The target is a bacterial rubrerythrin diiron-binding domain-containing protein: MELSTFQISKIELIADYEMAVMELYWVYSETFPEHRTFWIDMADDERKNTEWIRSTIEQIKCDKIDYNRDRFNIEAIRTSMNFIKTQIKEALEHKVSIITALANAAGIEDSMAKKKFYEIIKDDNPEAKALYQKFLAENQRHRDRLIQYRSKIK

The starting design is a 92-residue minibinder: RRRDAEDRLHRAMRELFRDNNKPFDDILFSFDGNGHGHPHHDDDDDEEYDPRDEEIRELRRQLYDEVSELFEEFKKLRDKDEDEDDDDDDDV

The two are predicted to dock like this:
Amino acid sequence: MELSTFQISKIELIADYEMAVMELYWVYSETFPEHRTFWIDMADDERKNTEWIRSTIEQIKCDKIDYNRDRFNIEAIRTSMNFIKTQIKEALEHKVSIITALANAAGIEDSMAKKKFYEIIKDDNPEAKALYQKFLAENQRHRDRLIQYRSKIK
Amino acid sequence: RRRDAEDRLHRAMRELFRDNNKPFDDILFSFDGNGHGHPHHDDDDDEEYDPRDEEIRELRRQLYDEVSELFEEFKKLRDKDEDEDDDDDDDV
């Protein structure tokens, strides 16, 4: 399977999205010093997600994993990226409470689990299934962690 | 020691995202032509691809790899501190 430079750039937007989520959580670590360790750990988890996505992209480039071009939904990525950039801006301007930041992050984790990354990877390949299951489990774990942390903050 | 590693990570993260977000935004939003006038209907935007975006993406990859190494070093230092020491849990 030969992909043009443009097709590869589209797939790499998925990794760019994960990096933007990592940036948001990092900004939260600076915005909320009392919660710095929590947000740094969340950012590190998104860093690891980015590594997994980059590994998936490399396997697609080497024809070890098929992806479905028709399932690539650039509008969903664009909408999610706009949301993240807005939240970064509001956090830098100190317009976001810690409760709102946790709610925003939980929504982000739900969105990623449901749509973008799993629809472009075909399920027939065992390696792709393992990556898909790992991403799904990690996103569920991140959401649960956010909800539990929020319950500790009145 | 762990604080110093965390401070280095903070600086690297700011460098990675502050200077590189604009090229990232240009790639993402060039697919629909938004930002300079009327959006156009597009399913495939090969014409809007800027070859410089690949150079910028490669630089961003290199910065990300350096940040990733700093994250790993920070976590190793944190794990060592927990092995020898109390955890300073004043907030808990």

The site is a helical surface where the target's nonpolar Met19, Met22, Trp26 and Ile40 lie among charged residues such as Asp16, Glu23, Asp44, Arg47 and Arg54. The binder covers it with two helices. Each step mutates the template, meaning the best design so far. All structures and binding effects are computed rather than measured, and may be mistaken.

## Step 1: Positions 9, 10 and 45

Mutating Leu9 to Glu, His10 to Leu and Asp45 to Asn lowers predicted affinity. In helix 1, Leu9 and His10 rest against target Trp26, and His10 hydrogen-bonds to target Glu30; Asp45, in the loop, has no lasting contact. The variant cannot be placed reliably. A charge beside the ring or a lost hydrogen bond could be responsible, but the mutations are not separated.

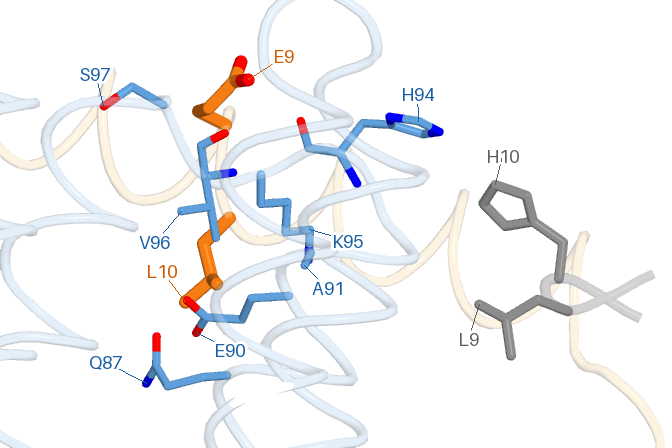
Leu9 to Glu and His10 to Leu are overlaid on the earlier pose (old side chains gray, new orange), with target residues including Gln87, Glu90 and His94 in blue. These views use one predicted model apiece and draw its polar contacts as dashes; the text counts only contacts that most of the models share.

## Step 2: Position 17

With Phe17 to Trp, the design is predicted to bind worse. Phe17, in helix 1, sits among target Met19, Met22 and Glu23. The larger indole may not fit there, though the variant's placement is too uncertain to tell.

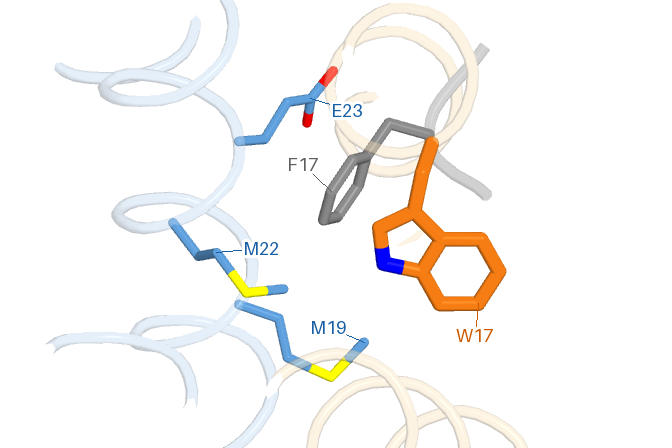
Phe17 to Trp is overlaid on the earlier pose beside target Met19, Met22 and Glu23.

## Step 3: Position 75

Lys75 to Met is predicted to stabilize the complex. This helix 2 lysine forms a salt bridge with target Asp44 but also lies near the positive charge of target Lys48. Methionine still leans on Asp44, so relief from repulsion plausibly outweighs the lost bridge, although a few contacts elsewhere also change. Met75 enters the template.

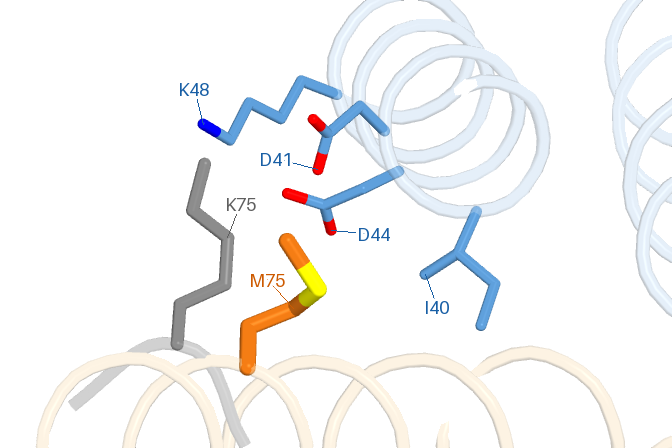
Lys75 to Met is shown with target Ile40, Asp41, Asp44 and Lys48.

## Step 4: Position 17

The predicted effect of Phe17 to Arg is negative. In the current template the ring contacts target Glu23. Arginine forms a salt bridge with that residue and touches target Met19, but the binder sits differently. An attractive charge pair apparently does not make up for the changed fit, and Phe17 stays.

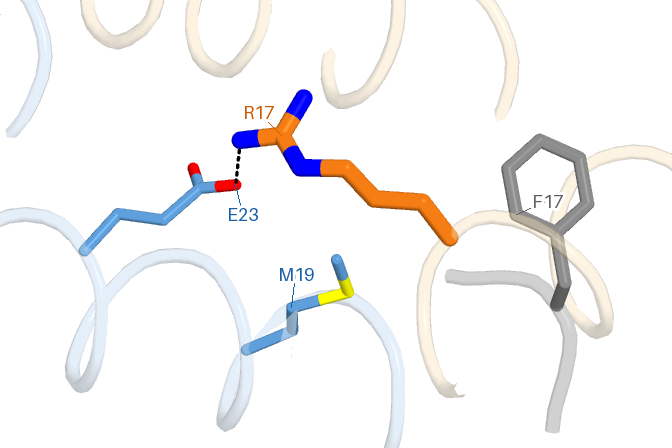
Phe17 to Arg appears with target Met19 and Glu23, the old binder overlaid on the new pose.

## Step 5: Position 64

Predicted affinity rises with Tyr64 to Phe. The helix 2 tyrosine touches target Met19, Met22, Thr50 and Arg54 and hydrogen-bonds to the backbone of target Arg47. Phenylalanine gives up that bond and the Arg54 contact, keeps the others, and settles against target Arg47 and Glu51. Charged side chains have nonpolar stems, and the ring may nestle among them better without a hydroxyl that is costly to bury. Phe64 is carried forward.

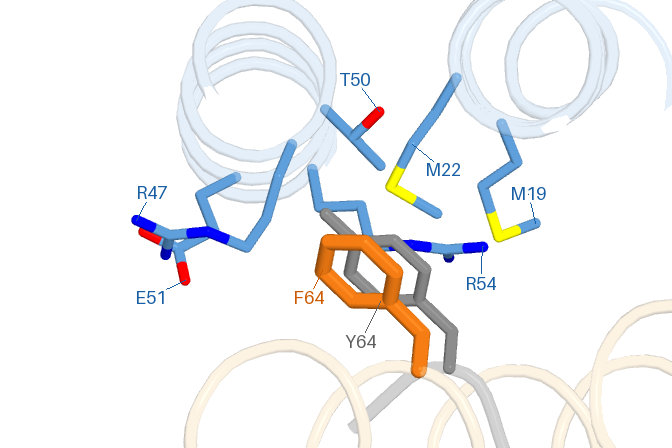
Tyr64 to Phe is shown among target Met19, Met22, Arg47, Thr50, Glu51 and Arg54.

## Step 6: Position 9

Leu9 to Ala ranks far worse. Leucine lies against target Trp26, and with alanine no dependable binding arrangement emerges. A methyl group is probably too short to cover the indole. Together with step 1, this suggests a need for nonpolar bulk here.

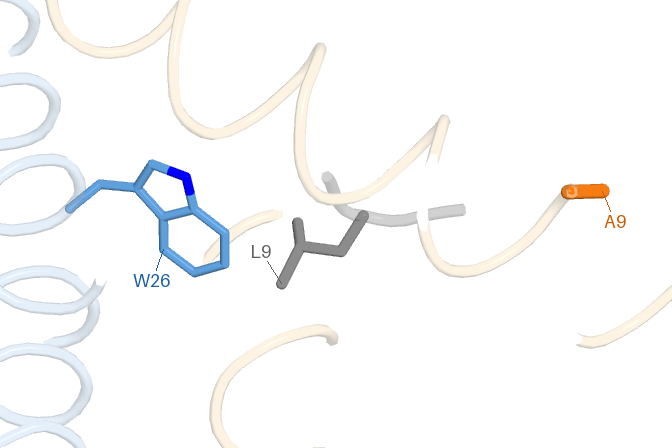
Leu9 to Ala is overlaid on the earlier pose next to target Trp26.

## Step 7: Position 25

Asp25 to Ala leaves predicted affinity about the same. The helix 1 aspartate forms a salt bridge with target Lys85, which alanine only grazes. The bridge seems to add little, as is common where water competes for the charges. The template keeps Asp25.

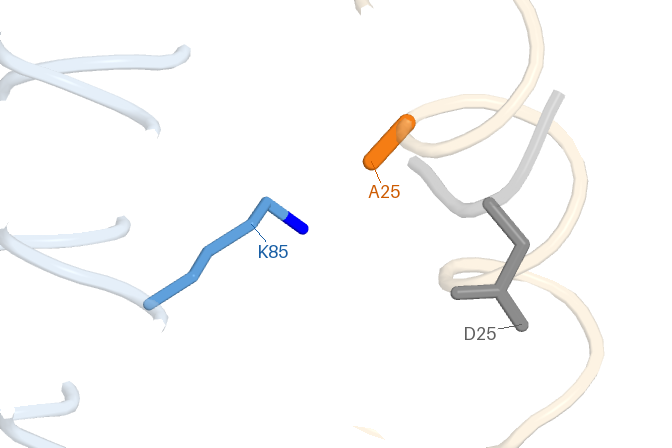
Asp25 to Ala appears with target Lys85, the old binder overlaid on the new pose.

## Step 8: Position 64

Phe64 to Ile is predicted to destabilize the complex. Of the ring's target partners, isoleucine retains only Met19, while picking up Arg54. The binder shifts, and its Glu72 loses a salt bridge to target Arg47. A short, branched side chain probably cannot span the space that the ring fills.

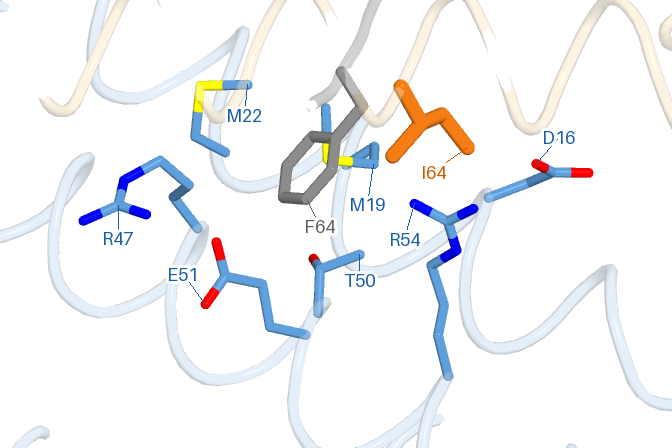
Phe64 to Ile is shown with target residues including Met19, Met22, Arg47 and Arg54.

## Step 9: Position 71

Predicted affinity falls sharply with Phe71 to Leu. From helix 2, Phe71 reaches target Trp26, Ile40, Ala43, Asp44 and Arg47. Leucine is also nonpolar but may lack the reach for this broad patch. The variant has no trustworthy placement against which to check that idea.

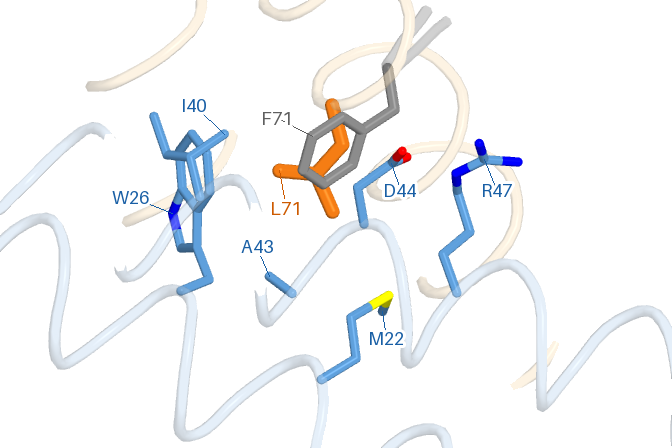
Phe71 to Leu is shown with target Met22, Trp26, Ile40, Ala43, Asp44 and Arg47.

## Step 10: Position 74

Phe74 to Trp ranks worse. Either ring at this helix 2 position touches target Ile40, so the added bulk gains no new partner. Meanwhile, binder Glu72 loses its packing and salt bridge with target Arg47, hinting that tryptophan disturbs the neighboring fit.

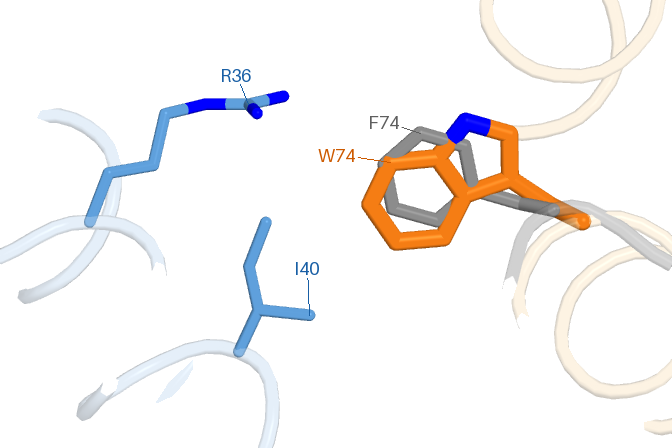
Phe74 to Trp is shown beside target Arg36 and Ile40.

## Step 11: Position 64

With Phe64 to Leu, the predicted effect is negative. Leucine holds on to target Thr50 and Glu51 but loses Met19, Met22 and Arg47. Like isoleucine, it covers only part of the pocket, which suggests that a flat ring matters beyond simple hydrophobicity. The template retains Phe64.

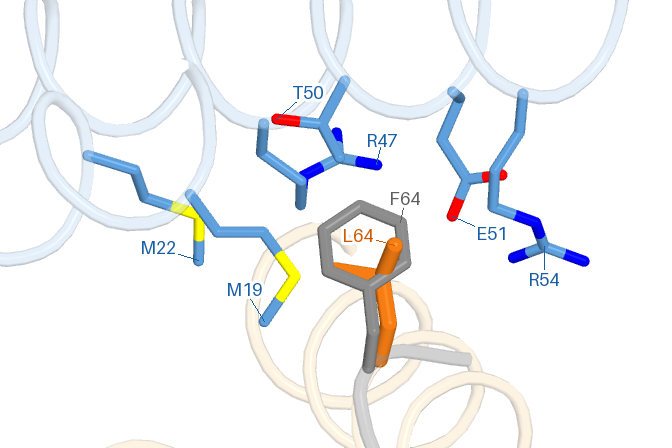
Phe64 to Leu is shown among target Met19, Met22, Arg47, Thr50, Glu51 and Arg54.

## Step 12: Position 28

Leu28 to Met has an essentially neutral predicted effect. In the template, this helix 1 leucine merely brushes target Asn82, whereas methionine rests on target Met81. That peripheral contact seems to be worth little, and the mutation is not kept.

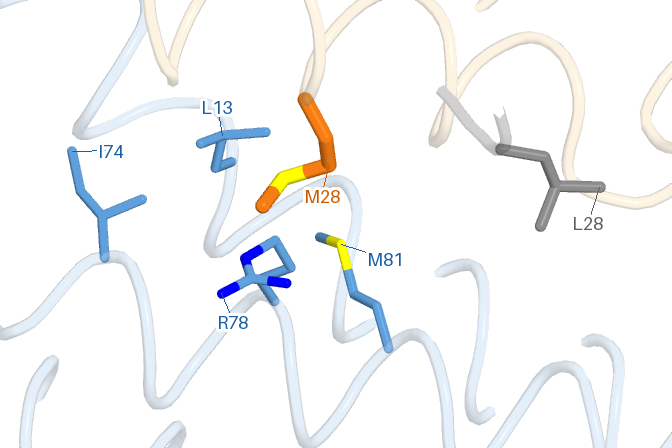
Leu28 to Met appears with target Leu13, Ile74, Arg78 and Met81, the old binder overlaid on the new pose.

## Step 13: Positions 3, 17 and 20

The variant combining Arg3 to Glu, Phe17 to Ile and Asn20 to Arg, all in helix 1, is predicted to bind better. Position 3 has no persistent contact before or after. Ile17 keeps the ring's contact with target Glu23 but loses target Met22. Where Asn20 had no stable partner, Arg20 forms salt bridges with target Asp16 and Glu23, hydrogen-bonds to the Asp16 backbone, and lies against target Ala20 and Lys85.

The binder also shifts, bringing its Leu16 onto target Met19 and Glu23 while parting its Arg57 from target Glu12 and its Glu72 from target Arg47. An arginine spanning two acids is an appealing explanation, but no variant isolates it. All three mutations join the template.

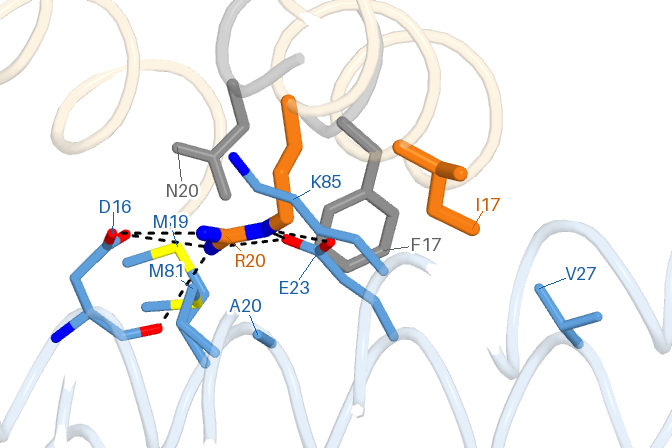
Asn20 to Arg and Phe17 to Ile are shown with target residues including Asp16, Ala20, Glu23 and Lys85.

## Step 14: Position 71

Phe71 to Met ranks about level with the template. Methionine loses target Ile40 but preserves the contacts with Trp26, Ala43, Asp44 and Arg47, and binder Phe64 gains target Arg54. Its long, flexible chain may follow this surface where branched leucine cannot, so reach and shape seem to count more than aromaticity. Phe71 remains.

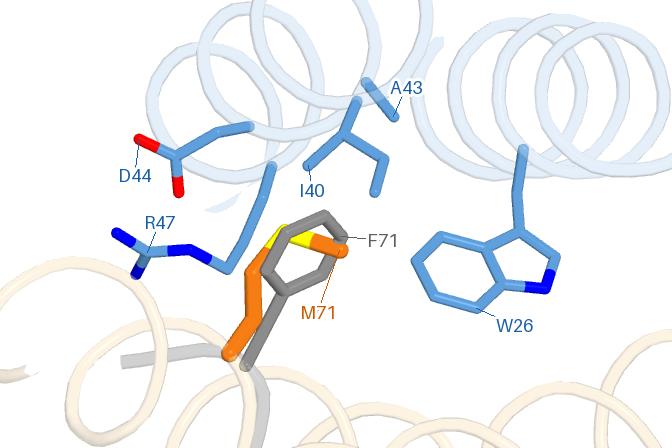
Phe71 to Met is shown with target Trp26, Ile40, Ala43, Asp44 and Arg47.

## Step 15: Positions 24, 28 and 34

Together, Phe24 to Thr, Leu28 to Phe and Asn34 to Glu leave predicted affinity roughly unchanged. Positions 24 and 28 in helix 1 no longer engage the target consistently, and position 34 in the loop is also free. Their replacements gain no lasting contact, which probably explains the result. None is adopted.

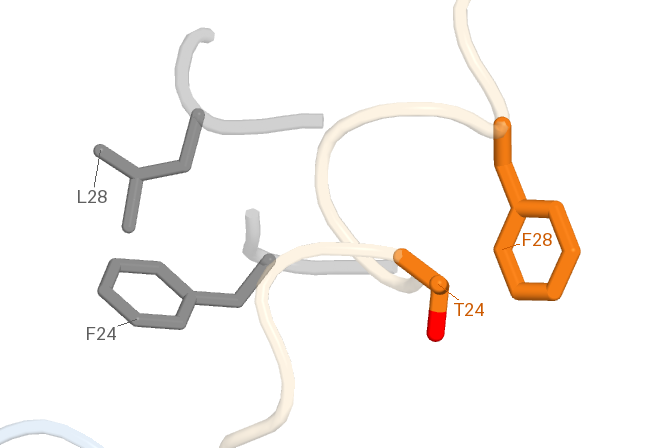
Phe24 to Thr and Leu28 to Phe appear with the old binder overlaid on the new pose and no target residue near enough to draw.

## What this target wants

The best design is the template from step 13, which carries Arg3 to Glu, Phe17 to Ile, Asn20 to Arg, Tyr64 to Phe and Lys75 to Met. It is predicted to bind far better than the starting design, and its interface is modelled with confidence.

Its sequence is: RREDAEDRLHRAMRELIRDRNKPFDDILFSFDGNGHGHPHHDDDDDEEYDPRDEEIRELRRQLFDEVSELFEEFMKLRDKDEDEDDDDDDDV

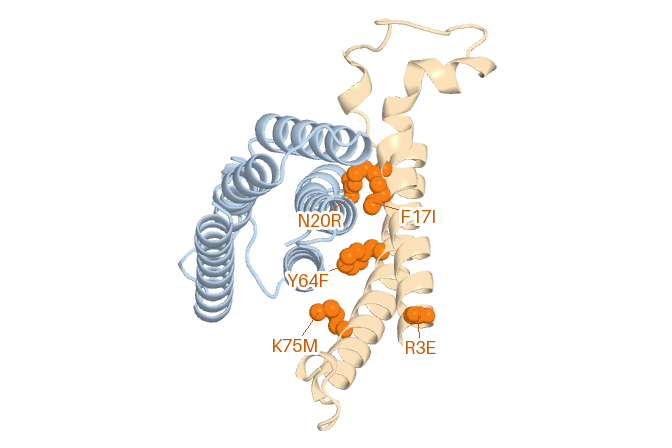
The final complex shows the target in pale blue and the binder in pale orange, with side chains that differ from the start as orange spheres.

The predictions favor a closely fitted nonpolar core. Binder position 9 does best with leucine against target Trp26. Position 64 prefers phenylalanine, spanning target Met19, Met22, Arg47, Thr50 and Glu51. Position 71 takes phenylalanine or methionine between target Trp26 and Arg47.

Around that core, they favor uncharged methionine at binder position 75, near target Asp44 and Lys48. Arginine at 20, between target Asp16 and Glu23, is supported only in combination with Ile17 and Glu3 on the binder. Binder positions 24, 25, 28 and 34 tolerate the substitutions tried.

The predictions argue against shrinking position 9, placing isoleucine or leucine at 64, leucine at 71, tryptophan at 17 or 74, or arginine at 17. A salt bridge alone is a poor guide on this surface, because its predicted value appears to depend on the neighboring charges and on how the whole binder fits.